# Nanobody mutations at the surface of a Terriglobia PIN domain protein

The target is a PIN domain protein from Terriglobia, and the sequence shown may be just one domain of it.

Target sequence: MVTYIDTNTVIFLHGGRLDRISTKAQGQIDTSDLAISPMVLLEIQMLYEKGKIKYDANRILSDLNQQIGLSVCQISMTSVVNSALAMSWTRDPGDRLITANAHANNESPLITSDRNIQDHYQNTIW

Starting nanobody (VHH): QVQLQESGGGLVQPGGSLRLSCAASGTKYRIALFGWYRQAPGKERELVASIFLSINIKYAESVEGRFTISRDNVKNTLYLQMNSLKPEDTAMYYCRDKRGTSWGQGTQVTVSS

Backbone model:
């Protein structure tokens, strides 16, 4: 079973901030194959460019791939966007594409602390 | 639940070295966070070093440059290499799985003047 992870949780994992990740989310990470939407990589890179985090997207992905097997989802952008078309409950394109990525993958679990996503996507974990 | 066993403590002269080991068994977490703590008589237990996924390693200022934390994932064993030991390093040393509540029984390190 593949579980998808949002941008903030990836950053907390890489930084060792388990205190910022719920016990339920930590348990899911321990027991699942892990993947991210490509949009997560882009968001990480933009945070790095703004000086908000210390490491760029390639470094974070390489470290977490090596340490916990984190992979990047490879379904087509068209498939993800098609799932996103109905998600009018958010106007944040990052949140929308990240949620749609999990949805387009057979409604896979998504780890997120974002309340708006939790309220509108059935398979959130936090 | 993770079960923890410390070893490697003992009596050494100032400037000496010791290597502490912590064997972990039982339930294993993929995203494990381990630490070494110490408690000197009359003082509170303090963090000495921690390691997360071999990516994130932290040391207390008082031991930085002298102590090295490492982990052998195959043996499921945590190590603390302690060099240039000082009398102030005298304490009971504990390993801990920081995701759980498990503590080991501790191993005594005594640095005699």
């Amino acid at each position: 079973m593949v579980t998808y992870i949002d941008t903030n949780t990836v950053i907390f994992l890489h930084g060792g901030r388990l205190d910022r990740i719920s016990t339920k989310a930590q348990g899911q990470i321990d027991t699942s194959d892990l993947a991210i939407s490509p949009m997560v990589l882009l968001e990480i890179q933009m945070l790095y460019e703004k000086g908000k985090i210390k490491y760029d997207a390639n470094r974070i992905l390489s470290d977490l791939n090596q340490q916990i097997g984190l992979s990047v989802c490879q379904i087509s952008m068209t498939s993800v966007v098609n799932s996103a078309l109905a998600m009018s409950w958010t106007r944040d394109p990052g949140d929308r594409l990240i949620t749609a990525n999990a949805h387009a993958n057979n409604e896979s679990p998504l780890i997120t602390s974002d309340r708006n996503i939790q309220d509108h996507y059935q398979n959130t974990i936090w | 639940q993770v079960q923890l066993q410390e070893s490697g403590g003992g009596l050494v002269q100032p400037g000496g070295s010791l290597r502490l080991s912590c064997a972990a068994s039982g339930t294993k977490y993929r995203i494990a966070l381990f630490g070494w703590y110490r408690q000197a008589p009359g003082k509170e237990r303090e963090l000495v070093a921690s390691i997360f996924l071999s990516i994130n390693i932290k040391y207390a200022e008082s031991v930085e440059g002298r102590f090295t934390i490492s982990r052998d994932n195959v043996k499921n064993t945590l190590y603390l290499q302690m060099n240039s030991l000082k009398p102030e390093d005298t304490a009971m040393y504990y390993c801990r799985d920081k995701r759980g509540t498990s503590w080991g029984q501790g191993t005594q390190v005594t640095v005699s003047s």

The target's site is mostly helical. It combines hydrophobic residues (Leu13, Leu18, Ile29, Leu64, Ile68) with Gly15, Gly16 and polar side chains, including His14, Gln26, Asp30, Asp63 and Gln67. Both chains are numbered sequentially, without an antibody numbering scheme.

All structures here are predicted, and the binding outcomes are computed from them rather than measured. Each trial mutates the reference, meaning the best binder so far.

## Trial 1: Phe52Val, Leu53Phe and Ser54Thr

In the binder's CDR2, Phe52 rests on target Leu13, Gly16 and Leu18, Leu53 meets target Gln67 and Ile68, and Ser54 grazes Gln67. The triple variant is predicted to bind far less tightly than the reference. It has no reliable pose, and no single mutation can be blamed.

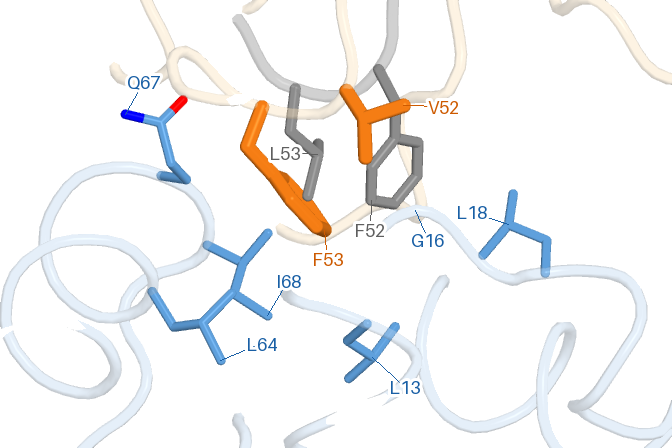
Leu53Phe and Phe52Val, with old side chains in gray, new ones in orange, and target residues including Leu13, Leu18 and Gln67 in blue. Throughout, dashed lines are the polar contacts of just the one model drawn; the text follows the consensus of the predictions, so the two can differ.

## Trial 2: Phe52Met

Binder Phe52 lies against target Leu13, Gly16 and Leu18. Carrying Phe52Met, the binder is impaired in predicted binding. Methionine keeps those partners, but binder Arg99 loses its packing against target Leu18 and Gln26. The flexible chain may fit this patch less snugly.

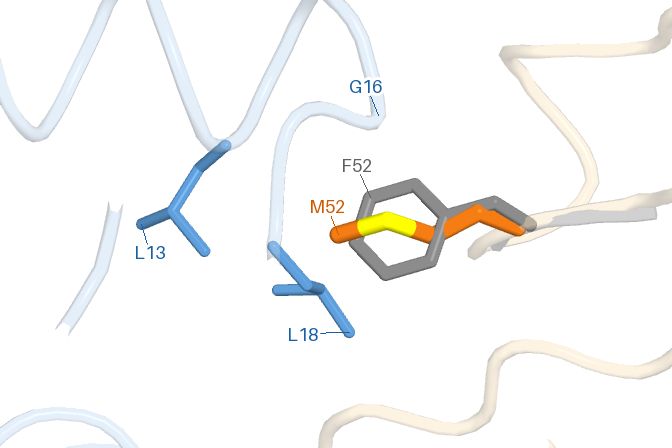
Phe52Met beside target Leu13, Gly16 and Leu18.

## Trial 3: Arg30Lys, Leu33Pro and Thr101Gly

In CDR1, Arg30 hydrogen-bonds to target Ile29, Asp30 and Ser32 and touches Ile68, while binder Leu33 touches target Leu18. Thr101 in CDR3 has no lasting contact. In this variant, modelled binding is stronger than in the reference, and all three mutations carry forward.

Lysine and proline keep their predecessors' contacts, and glycine adds none. Some packing by binder Tyr29 and Arg99 disappears, so the contacts neither explain the gain nor single out a mutation.

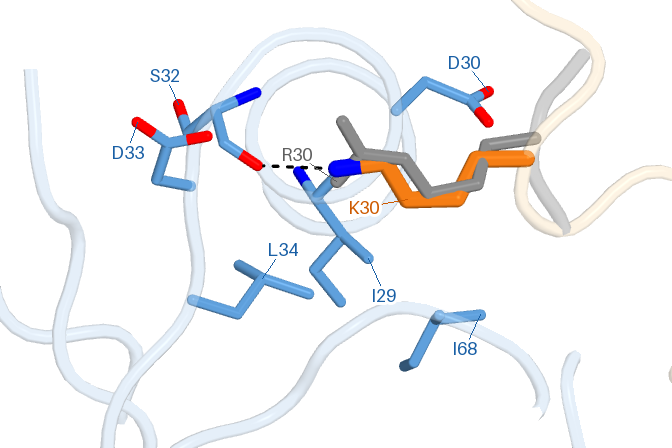
Arg30Lys with target residues including Ile29, Asp30, Ser32 and Ile68.

## Trial 4: Leu53Phe

Binder Leu53 sits against target Gln67 and Ile68. Taken alone, Leu53Phe is expected to make binding far weaker. The ring also reaches target Leu64, but binder Ile55 loses Gln67, suggesting that the added bulk disturbs the loop.

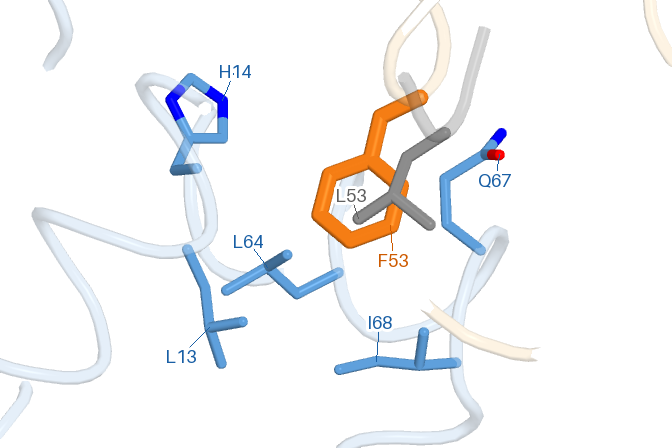
Leu53Phe among target Leu13, His14, Leu64, Gln67 and Ile68.

## Trial 5: Ser54Thr

Binder Ser54 only brushes target Gln67. With Ser54Thr, computed binding is impaired relative to the reference. Threonine packs against Gln67 and hydrogen-bonds to it, while binder Ile55 loses that partner. The new bond may not repay the lost packing.

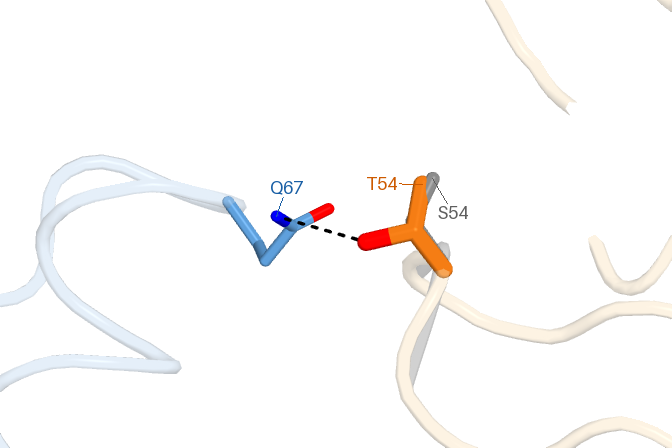
Ser54Thr next to target Gln67.

## Trial 6: Lys28Tyr, Phe52Ile and Leu53Ser

In this reference, binder Lys28 touches target Asp30, Phe52 covers target Leu13, Gly16 and Leu18, and Leu53 meets target Gln67 and Ile68. In the variant, predicted binding is far weaker.

Tyr28 makes no stable contact, Ile52 misses Leu13, and Ser53 trades its packing for a hydrogen bond to the backbone of target His14. Binder Ile55 also loses target Asp63 and Gln67. Reduced CDR2 packing is a plausible cause, though the mutations are not separated.

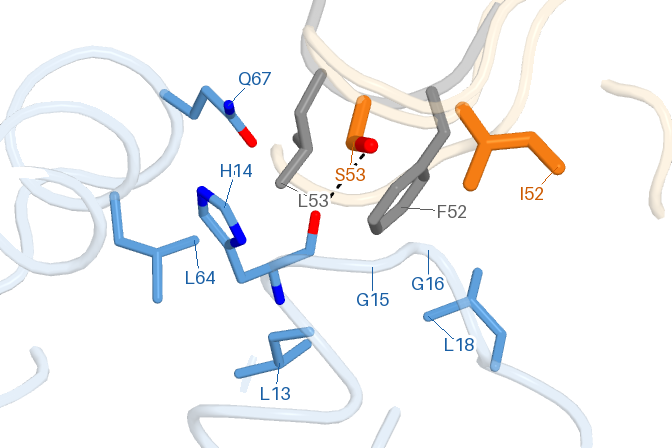
Leu53Ser and Phe52Ile with target residues including Leu13, His14, Leu18 and Gln67.

## Trial 7: Ala32Leu

Ala32 in CDR1 has no persistent target contact. The Ala32Leu variant is predicted to bind less tightly than the reference. Leucine makes no steady contact either, so the interface offers no explanation.

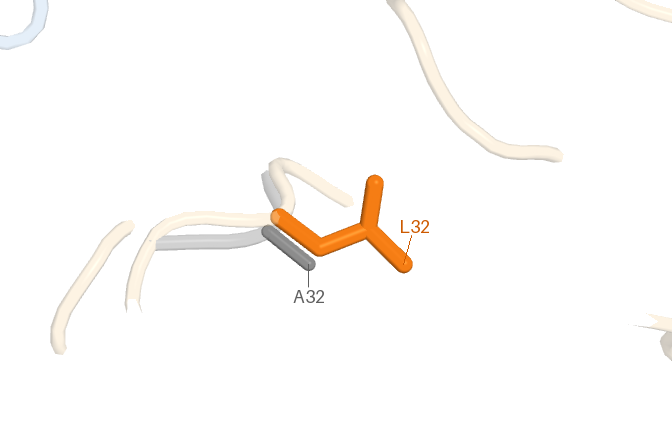
Ala32Leu, with no target residue near enough to draw.

## Trial 8: Arg99Val

Arg99 in CDR3 forms a salt bridge with target Asp30. Carrying Arg99Val, the binder is greatly impaired in modelled binding. Short, neutral valine keeps no hold on the target, so the lost charge pair is the likely cause.

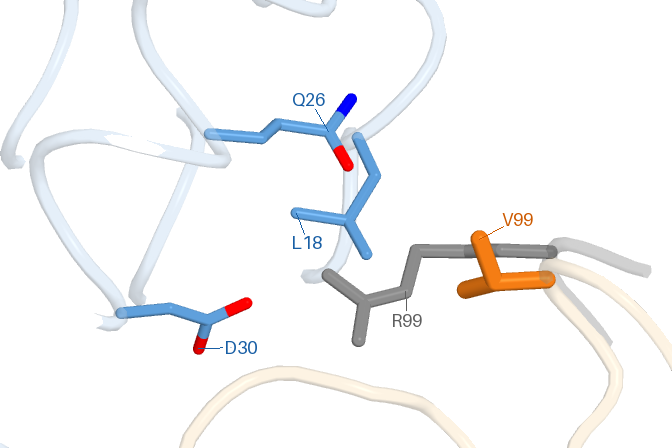
Arg99Val with target Leu18, Gln26 and Asp30.

## Trial 9: Pro33Glu

Binder Pro33 rests on target Leu18. In the Pro33Glu variant, computed binding is stronger, and it becomes the reference.

Glutamate only skims Leu18, but binder Ile31 now reaches that residue and binder Tyr29 regains target Asp30. Binder Lys30 loses its bond to the target Ile29 backbone. No salt bridge appears, so the benefit may come from CDR1 settling differently without proline's constraint.

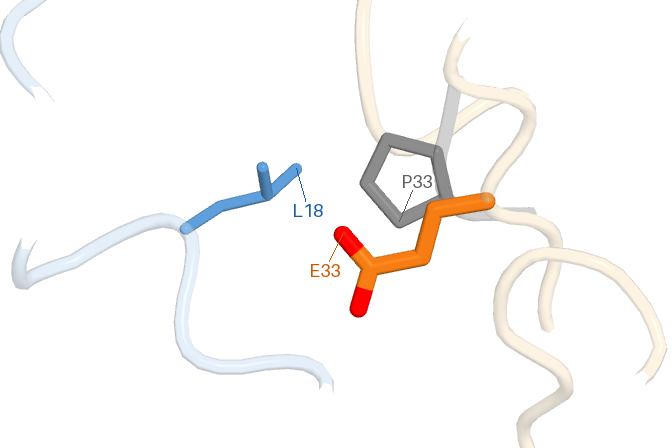
Pro33Glu beside target Leu18.

## Trial 10: Phe52Val

Binder Phe52 still covers target Leu13, Gly16 and Leu18. Taken alone, Phe52Val is predicted to tighten binding, and it carries forward.

Valine keeps Gly16 and Leu18, while binder Leu53 switches from target Ile68 to Leu13. Binder Glu33 and Asn56 gain packing on Leu18 and Gly16, respectively. A compact hydrophobic residue may let its neighbours settle closer than phenylalanine or methionine does, although methionine is tested only in an earlier background.

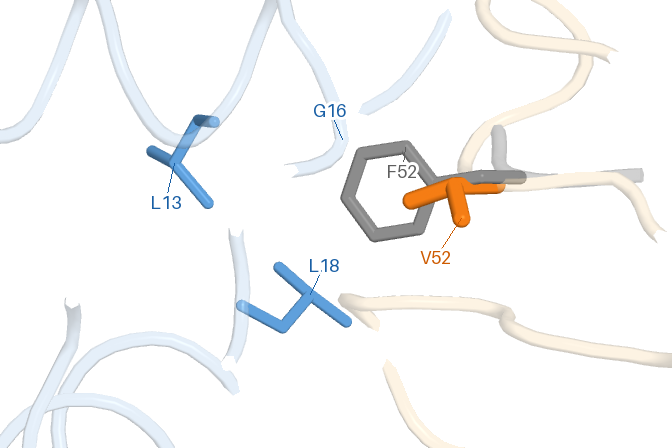
Phe52Val with target Leu13, Gly16 and Leu18.

## Trial 11: Ile55Gly

Ile55 in CDR2 lies against target His14, Asp63 and Gln67. With Ile55Gly, predicted binding is severely impaired, and the binder cannot be placed with confidence. Removing the side chain probably costs packing and loosens the loop.

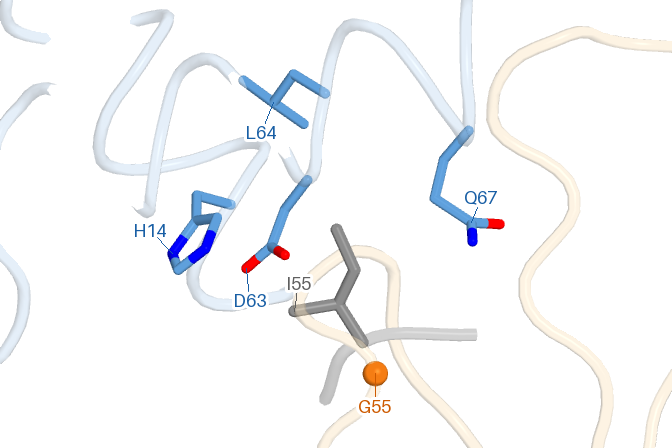
Ile55Gly with target His14, Asp63, Leu64 and Gln67.

## Trial 12: Lys28Gly, Ile31Leu and Arg99Val

Binder Lys28 now has no stable contact. Binder Ile31 nestles among target Leu13, Leu18, Gln26 and Ile29, with its backbone bonded to Asp30, and binder Arg99 engages Gln26 and Asp30. In this variant, modelled binding is far weaker, and no dependable pose emerges. Given trial 8, Arg99Val could suffice, leaving the effect of Ile31Leu unknown.

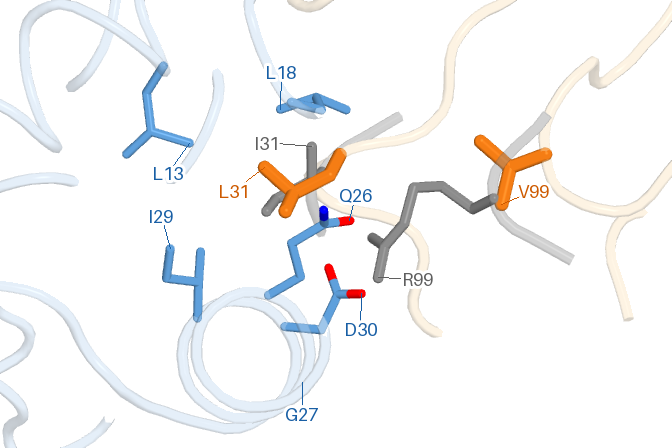
Ile31Leu and Arg99Val with target residues including Leu13, Leu18, Gln26, Ile29 and Asp30.

## Trial 13: Ala32Leu, Leu53Phe and Ser54Thr

Binder Ala32 has no steady partner, Leu53 touches target Leu13 and Gln67, and Ser54 grazes Gln67. Together, the mutations are expected to make the binder hold less tightly than the reference.

Phe53 adds target Ile68 and Thr54 bonds to Gln67, but binder Ile55 loses Gln67 and Arg99 loses its bond to target Gln26. The penalty is milder than in trial 4, perhaps because binder Val52 leaves the ring more room.

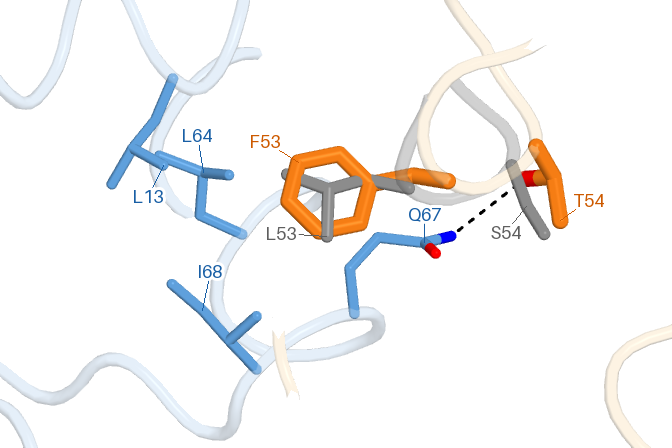
Leu53Phe and Ser54Thr with target Leu13, Leu64, Gln67 and Ile68.

## Trial 14: Lys28Gly

Lys28 in CDR1 makes no lasting contact in this reference. Carrying Lys28Gly, the binder is impaired in computed binding. The contacts are unchanged and give no reason, though glycine may make the loop too mobile.

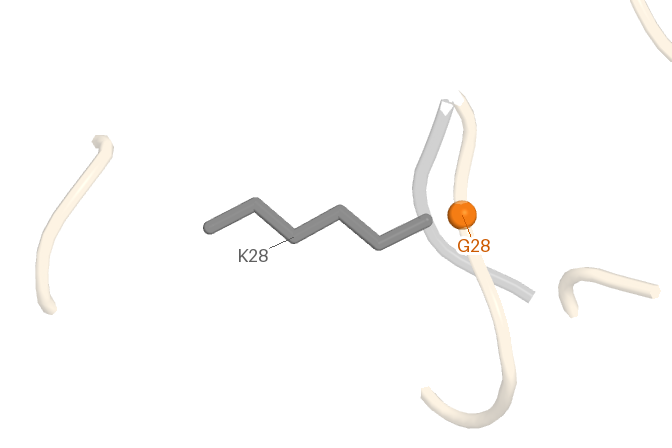
Lys28Gly, with no target residue within drawing range.

## Trial 15: Val52Asn

Binder Val52 touches target Gly16 and Leu18. In the Val52Asn variant, predicted binding is far weaker. Asparagine keeps only Gly16, binder Glu33 loses Leu18, and binder Leu53 shifts from target Leu13 to Ile68. A polar amide probably suits this hydrophobic patch poorly, despite new hydrogen bonds elsewhere.

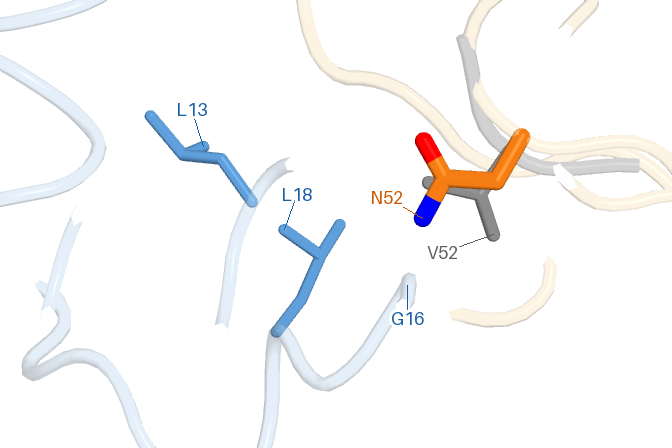
Val52Asn beside target Leu13, Gly16 and Leu18.

## Trial 16: Ala32Leu, Arg99Val and Gly100Ser

Binder Arg99 hydrogen-bonds to target Gln26 and pairs with Asp30, while binder Ala32 and Gly100 lack steady contacts. This variant is predicted to bind far less tightly than the reference.

Leu32 reaches target Ile29, Val99 touches Gln26, and Ser100 adds nothing. The salt bridge is gone, binder Asp97 lies near the like-charged target Asp30, and binder Ile31 loses target Leu13 and Leu18. Each of these effects may contribute.

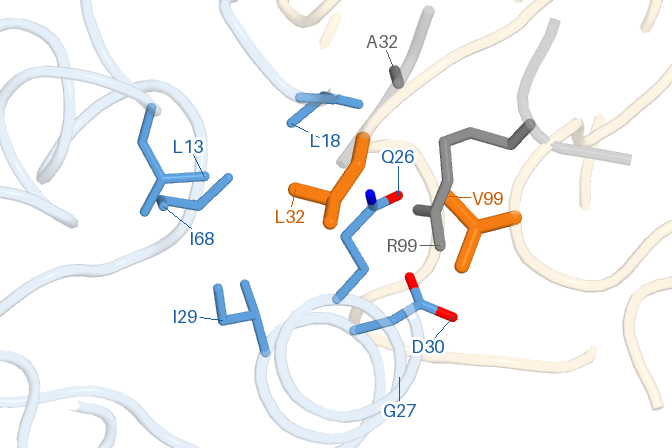
Arg99Val and Ala32Leu with target residues including Leu18, Gln26, Ile29 and Asp30.

## The final design and what the target wants

The best design comes from trial 10 and carries Arg30Lys, Leu33Glu, Phe52Val and Thr101Gly relative to the start. Its predicted binding is far better than the starting nanobody's, and its interface is modelled with confidence.

Final sequence: QVQLQESGGGLVQPGGSLRLSCAASGTKYKIAEFGWYRQAPGKERELVASIVLSINIKYAESVEGRFTISRDNVKNTLYLQMNSLKPEDTAMYYCRDKRGGSWGQGTQVTVSS

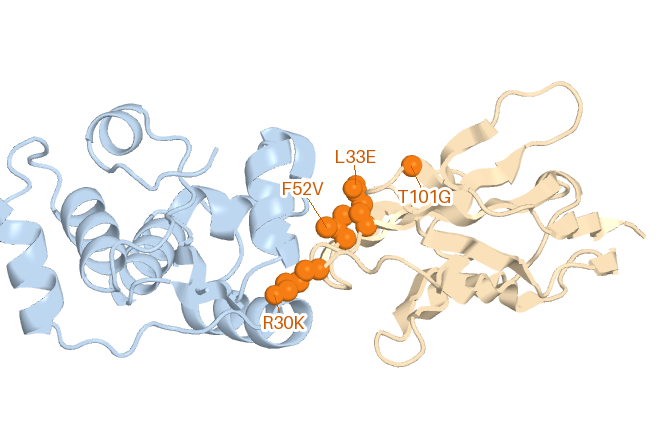
The final complex, with the target in pale blue, the binder in pale orange and side chains that differ from the start as orange spheres.

The predictions favor hydrophobic cover over target Leu13 and Leu18, supplied by binder Ile31, a compact Val52 and Leu53. They also favor keeping binder Ile55 against target His14, Asp63 and Gln67, and the long, positive Arg99 paired with target Asp30. Binder Lys30, Asn56 and framework Asn73 add hydrogen bonds whose individual value is untested, and glutamate is preferred to proline at binder position 33.

On the binder, the predictions disfavor a polar amide at 52, extra bulk at 32, 53 or 54, glycine at 28 or 55, and valine in place of the charged residue at 99. They also give no reward to new contacts that come with Ile55 leaving target Gln67.